The target was ribonuclease P protein component 2 from Methanococcus maripaludis.

Target sequence: MLKTLPPTLREKKRYVALEIIFEEELFQKDVIAIVRNALMNYSGVLGCSRTNPWLIDYNHPYGILRISREEVNNLRSSLSLTNEHRKKPINIHIIGISNSVKHVREKFLHVPHEPYYKVIQKLKKKGPKK

Starting minibinder: GRKELLKAAYIMYEIYMEVGSIRYLYNMLIYFLKKDPEYEGILKEAEYYYKIKGPYEFLEYFFDLIDYLAQ

In silico complex, binder last:
């Protein structure tokens, strides 16, 4: 019989707010692949496995990555060494780190998930303005 | 059981990466959990996080669940 999750097991991870600078829009599948490749290139299969990265949410250019608590520095190094994607420049910045998704969103990401109609409304207001 | 839920959770995650909808992920998980009384505790906990705490708290729970099942 499966039991509910014990609370103490929920304290062993970190949520990392990311900002990704890239010339094209990236999607969730792109981002998790880039992060895993960065970890593999820096610290190999074992380092990537220990980091245990899971992309929680991504709305370009912002995302939330979940990792093992002990592997924050491995992530920092891996991302800092990653400067190319599809032969184009990429920069991946860590904006903030917390033990809760709510805190990451509230303290470091003030850019909500914007539904499509809101993005379109913003573009109409800005326009090309030449 | 444990193995079956873990395998299903990995598949649900892959779908979530394509779809981007937390509600859709929640619905997939609840549908799977309802098939077997073995999952009743997890079902109630998942419903609590989604309905009472909120979608992002449910996401935290979902990944905590995966880590727990993978131990």
């Amino acid at each position: 019989m499966l039991k509910t999750l014990p609370p103490t097991l929920r304290e062993k991870k970190r949520y990392v707010a990311l900002e990704i600078i890239f010339e094209e829009e990236l999607f969730q599948k792109d981002v998790i692949a880039i992060v895993r490749n960065a970890l593999m290139n820096y610290s190999g299969v074992l380092g990537c496995s220990r980091t245990n990265p899971w992309l929680i949410d991504y709305n370009h250019p912002y995302g939330i990555l979940r990792i093992s608590r002990e592997e924050v520095n491995n992530l920092r190094s891996s991302l800092s060494l990653t400067n190319e994607h599809r032969k184009k420049p990429i920069n991946i910045h860590i904006i903030g780190i917390s033990n809760s998704v709510k805190h990451v969103r509230e303290k470091f990401l003030h850019v909500p998930h914007e539904p499509y109609y809101k993005v379109i409304q913003k573009l109409k207001k800005k326009g090309p303005k030449k | 059981g444990r193995k079956e839920l873990l395998k299903a959770a990995y598949i649900m995650y892959e779908i979530y990466m394509e779809v981007g909808s937390i509600r859709y992920l929640y619905n997939m998980l609840i549908y799977f959990l309802k098939k077997d009384p073995e999952y009743e505790g997890i079902l109630k906990e998942a419903e609590y996080y989604y309905k009472i705490k909120g979608p992002y708290e449910f996401l935290e729970y979902f990944f905590d669940l995966i880590d727990y099942l993978a131990q």

Every structure and binding change here came from a computer prediction, not a measurement.

## Variant 1: F63L

The binder with F63L was predicted to outbind the starting design. In the binder's fourth helix, Phe63 had rested against the target's Trp54, Ile56 and Arg66. Leucine stayed against Trp54 and Arg66, and its backbone still hydrogen-bonded to Arg66, while binder Tyr56 picked up contact with target Ile56. Perhaps a smaller hydrophobic side chain fitted this patch more comfortably. This variant became the parent sequence, the best design so far and the basis for further replacements.

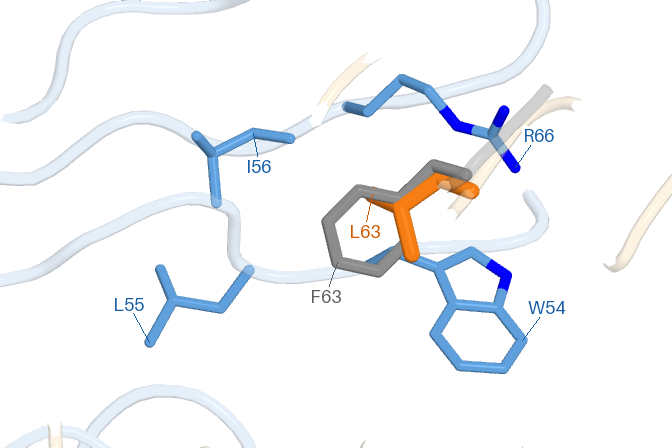
F63L, with the old side chain in gray, the new one in orange, and target Trp54, Leu55, Ile56 and Arg66 in blue. These views use one predicted model apiece and draw its polar contacts as dashes; the discussion ignores those that don't recur across predictions.

## Variant 2: G1N

In the G1N variant, predicted recognition of the target was essentially intact. Gly1, at the binder's tip, had only grazed target Leu2, and asparagine found no lasting partner. With little apparently at stake here, the parent sequence kept its glycine.

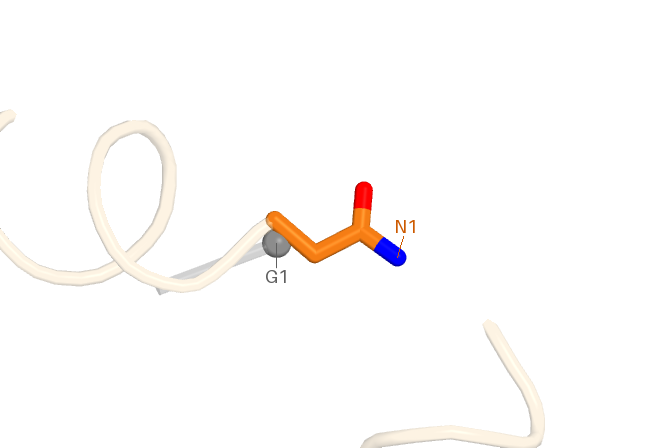
G1N, with no target residue near enough to be drawn.

## Variant 3: Y16H

With Y16H, affinity for the target was expected to decrease sharply. Tyr16, in the binder's first helix, had hydrogen-bonded to the backbone of target Ile56 and, through its own backbone, to target Gln28. Histidine merely brushed Ile56, probably because it was too short to reach as far as the tyrosine hydroxyl. Tyr16 stayed.

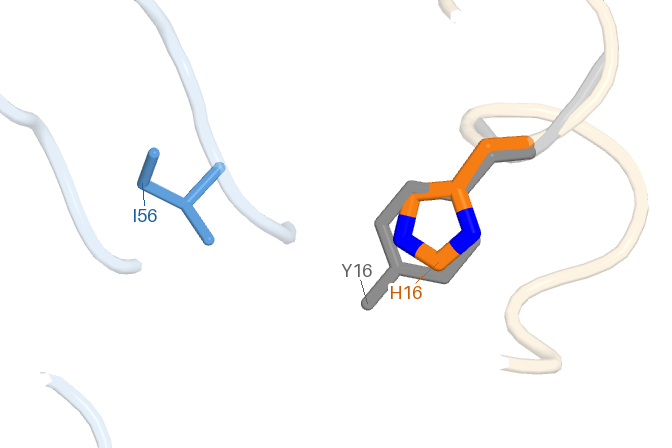
Y16H beside target Ile56, with the old binder laid onto the new pose.

## Variant 4: L63D

Incorporating L63D greatly reduced modelled affinity. Aspartate made salt bridges with the target's Lys13 and Arg66 and a hydrogen bond with its Tyr15, which might sound like a good trade. But the packing against target Trp54 disappeared, and binder Asp64 lost its own bridge to Arg66. The new polar contacts may not have repaid the cost of taking a charge out of water and giving up hydrophobic contact. Leu63 was retained.

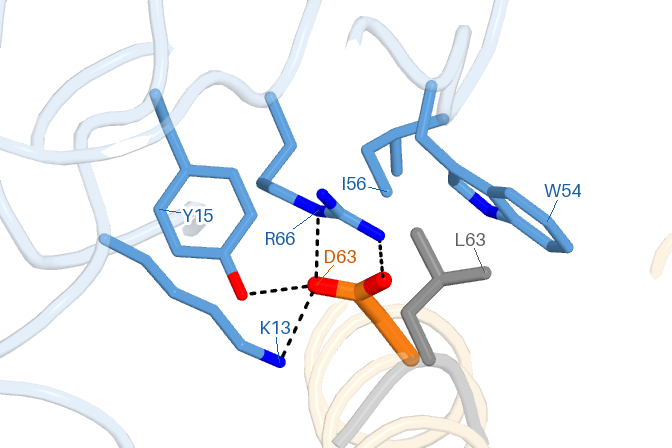
L63D among target Lys13, Tyr15, Trp54, Ile56 and Arg66.

## Variant 5: E60W

Once E60W was introduced, the design became a weaker binder in the prediction. Glu60, in the binder's fourth helix, had formed a salt bridge with target Arg10, lain against target Tyr15 and Val101, and hydrogen-bonded to the Val101 backbone. Tryptophan leaned on Arg10 and Val101 but made neither polar interaction, suggesting that the carboxylate mattered more than bulk. New contacts from the binder's first helix did not make up the difference, and the replacement was dropped.

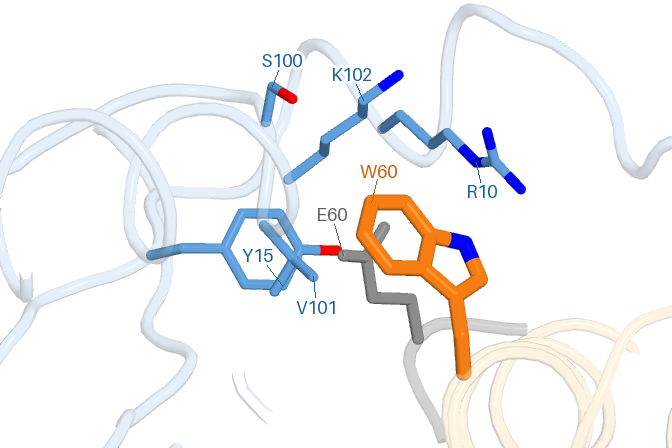
E60W with target Arg10, Tyr15 and Val101.

## Variant 6: M17F

The binder with M17F was predicted to underperform the parent sequence by a wide margin. Met17, in the binder's first helix, had nestled against target Gln28 and Leu55. Phenylalanine kept Gln28 but exchanged Leu55 for target Lys29 and Ile32, and the backbone of binder Tyr16 lost its hydrogen bond to Gln28. A rigid ring presumably could not settle where the flexible methionine had. Met17 remained.

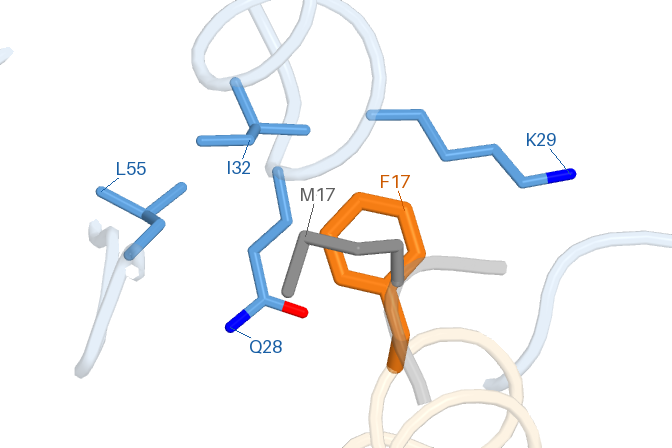
M17F near target Gln28, Lys29, Ile32 and Leu55.

## Variant 7: L59F

In the L59F variant, computed recognition of the target was poorer. Leucine and phenylalanine both reached from the binder's fourth helix to target Ile56, so the contacts did not explain the loss. The ring may simply have been an awkward fit. The parent sequence kept Leu59.

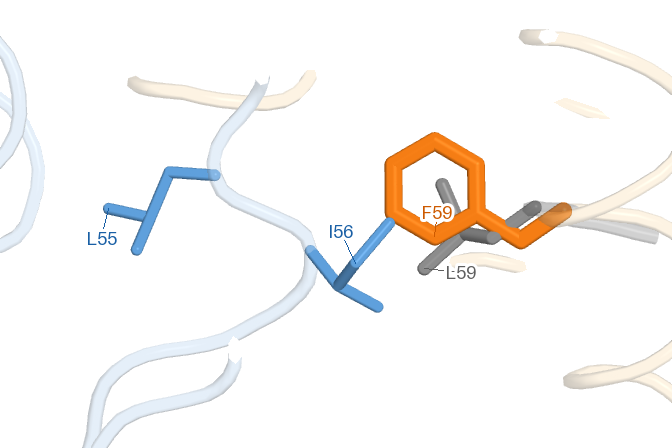
L59F beside target Leu55 and Ile56.

## Variant 8: E18Q

With E18Q, affinity was expected to fall. Glu18, in the binder's first helix, had lain against target Lys29 and formed a salt bridge with it. Glutamine, similar in size but neutral, let go of Lys29 and only skimmed target Gln28. Binder Tyr16 and Tyr56 also lost hydrogen bonds, to target Gln28 and Asp57 respectively. The charge pair seemed to help seat the binder, and Glu18 was kept.

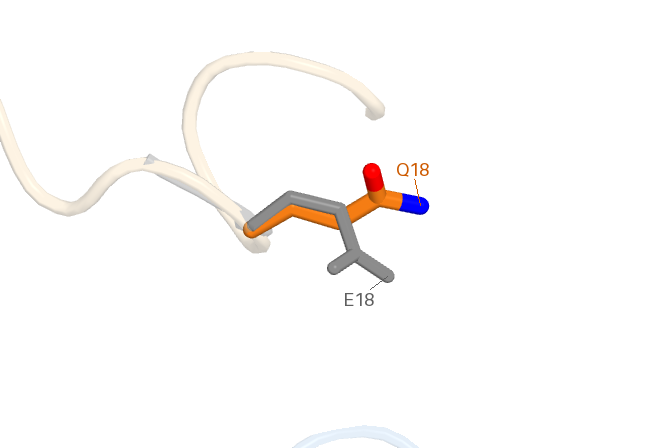
E18Q, with the old binder laid onto the new pose and no target residue close enough to draw.

## Variant 9: Y49F

Incorporating Y49F left predicted affinity about the same. In this parent sequence, Tyr49 of the binder's third helix had no stable contact with the target, and phenylalanine came only fleetingly near target Arg10. The hydroxyl looked dispensable in this setting, but removing it brought no gain, so tyrosine stayed.

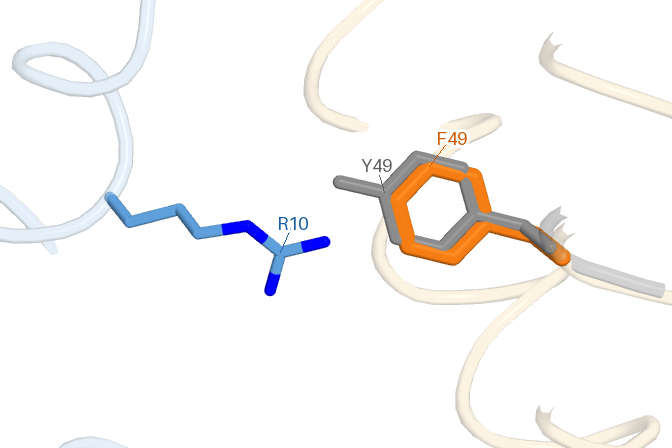
Y49F and target Arg10.

## Variant 10: D64L

Once D64L was introduced, the design was modelled as a tighter binder. Asp64, in the binder's fourth helix, had touched target Leu9 and formed a salt bridge with target Arg66. Leucine gave up that bridge but packed against the target's Leu9, Arg10 and Lys13, while binder Tyr49 regained a hydrogen bond to Arg10.

Why would leucine suit such positive neighbors? Arginine and lysine carry their charges on long hydrocarbon stems, and these, together with Leu9, plausibly offered a hydrophobic surface. The parent sequence now carried F63L/D64L.

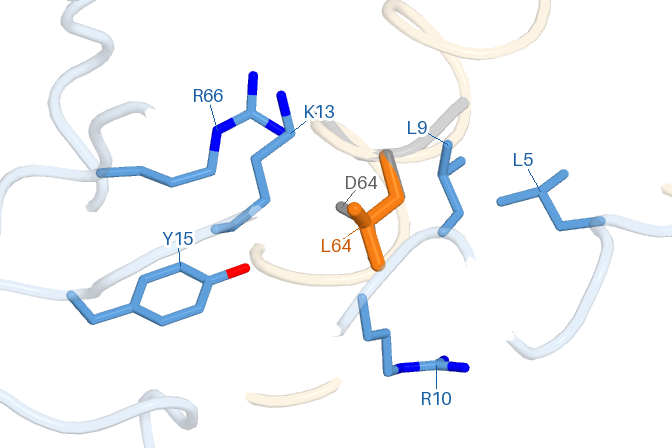
D64L among target Leu9, Arg10, Lys13 and Arg66.

## Variant 11: L64P

The binder with L64P fell far short of the new parent sequence in predicted binding. Where binder Leu64 had covered target Leu9, Arg10 and Lys13, there were no reliable contacts to compare, because the variant's placement was uncertain. Proline lacks the backbone amide hydrogen that a helix relies on, so it may have distorted the fourth helix. Leu64 was kept.

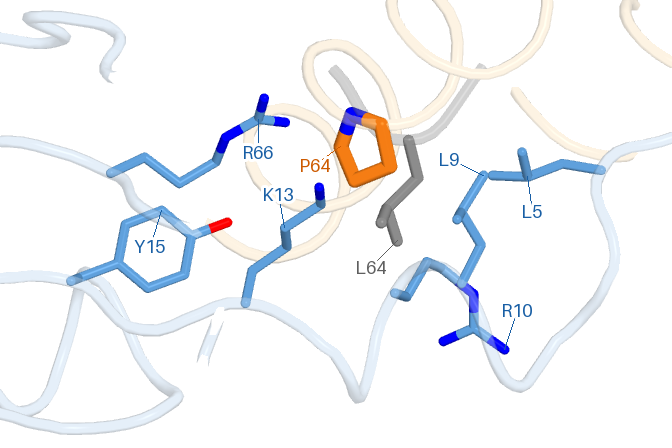
L64P with target Leu9, Arg10, Lys13 and Arg66.

## Variant 12: Y61F

In the Y61F variant, modelled recognition of the target was about unchanged. Either ring, projecting from the binder's fourth helix, lay against target Leu5, which suggested that the hydroxyl added little. Binder Glu38, Ile42 and Glu45 reshuffled their contacts along the target's N-terminal tail without a net benefit, and the parent sequence stood.

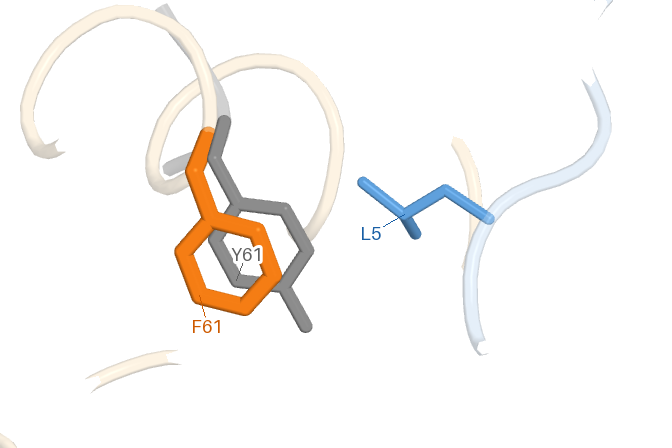
Y61F next to target Leu5.

## Variant 13: D67E

With D67E, affinity was expected to drop steeply. Both aspartate and glutamate, late in the binder's fourth helix, formed salt bridges with target Lys13 and Arg66, so the contacts offered no explanation. The extra methylene might have strained the geometry or made the side chain costlier to hold still, but that was only a guess. Asp67 stayed.

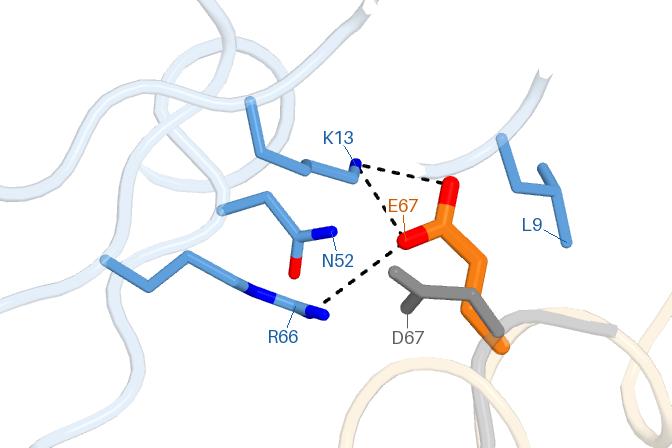
D67E among target Leu9, Lys13, Asn52 and Arg66.

## Variant 14: M17Q

Incorporating M17Q cut computed affinity severely. Glutamine still met target Gln28 but lost methionine's contact with target Leu55, and binder Tyr16 again lost its backbone hydrogen bond to Gln28. We saw those same losses with phenylalanine. Together, the variants suggested that this position needed both flexibility and hydrophobicity, and methionine was retained.

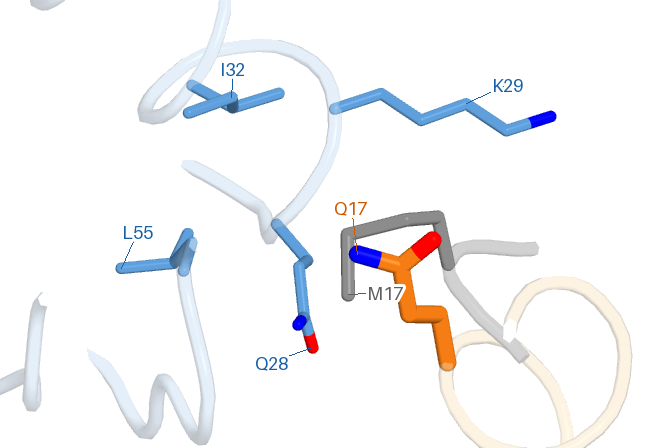
M17Q near target Gln28, Lys29, Ile32 and Leu55.

## Variant 15: Y13E

Once Y13E was introduced, the design was predicted to be a much weaker binder. Tyr13, in the binder's first helix, had set its ring against target Trp54 and hydrogen-bonded to the backbone of target Leu55. The glutamate variant could not be placed with confidence. Swapping an aromatic ring for a charge likely removed an anchor, and the replacement was discarded.

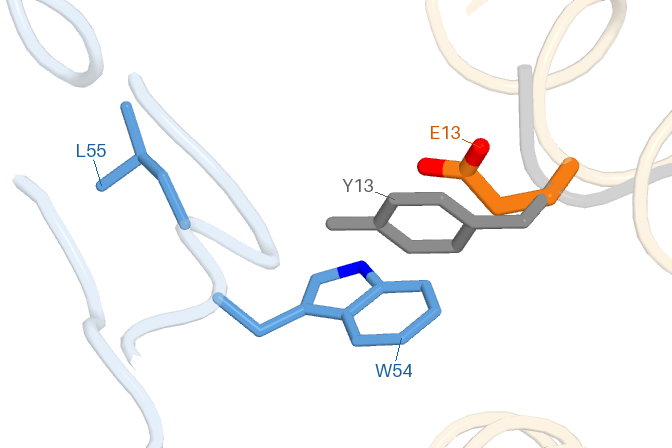
Y13E beside target Trp54 and Leu55.

## Variant 16: E60W

The binder with E60W, this time built on F63L/D64L, was predicted to trail far behind the parent sequence. Binder Glu60 had still held target Arg10, Tyr15 and Val101, whereas tryptophan now gave no trustworthy arrangement of the complex. Losing the carboxylate was again a plausible cause, though the contacts could not show why the penalty was larger. Glu60 remained.

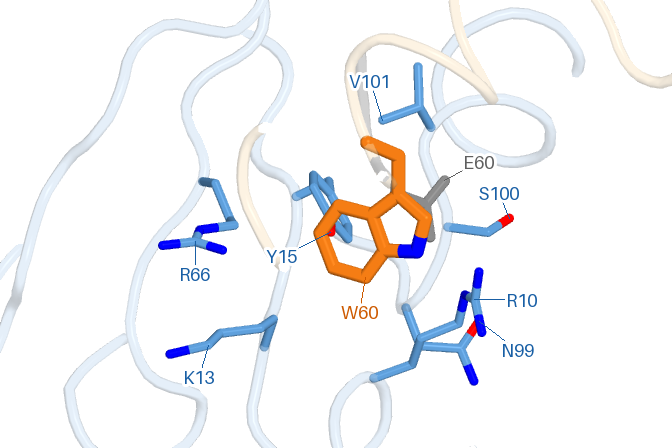
E60W laid onto the earlier design's pose, with target Arg10, Lys13, Tyr15 and Val101.

## What the predictions favored

The best design overall carried F63L/D64L, and its predicted binding was far better than the starting design's, with a confidently modelled interface.

Final sequence: GRKELLKAAYIMYEIYMEVGSIRYLYNMLIYFLKKDPEYEGILKEAEYYYKIKGPYEFLEYFLLLIDYLAQ

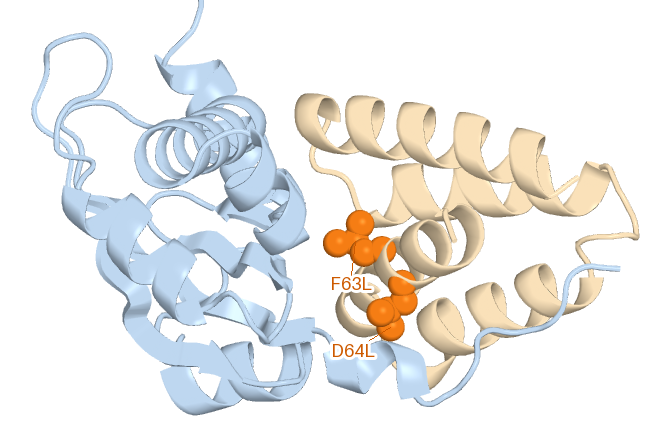
The final complex, with the target in pale blue, the binder in pale orange, and the F63L/D64L side chains as orange spheres.

So what did this target want? Along the binder's fourth helix, the predictions favored leucine at position 59 against target Ile56, at 63 against target Trp54, Ile56 and Arg66, and at 64 against target Leu9, Arg10 and Lys13. Beside these, they favored particular acids: Glu60 for target Arg10 and the Val101 backbone, and the short Asp67 for target Lys13 and Arg66.

On the binder's first helix, they favored Tyr13 and Tyr16, which reached the backbone of the target's strand at Leu55 and Ile56, a flexible, nonpolar Met17 against target Leu55, and a negative Glu18 opposite target Lys29. Binder Tyr56 also engaged target Asp57, Val101 and Arg105, but was never varied. Binder positions 1, 49 and 61 tolerated the replacements tried.

The predictions argued against aromatic bulk at binder positions 17, 59, 60 and 63, acids at 13 and 63, a shorter ring at 16, glutamine at 17 or 18, a longer acid at 67, and proline at 64. Above all, they favored matching each side chain's size and character to its site: even on a surface rich in lysine and arginine, a well-placed leucine could do better than a salt bridge.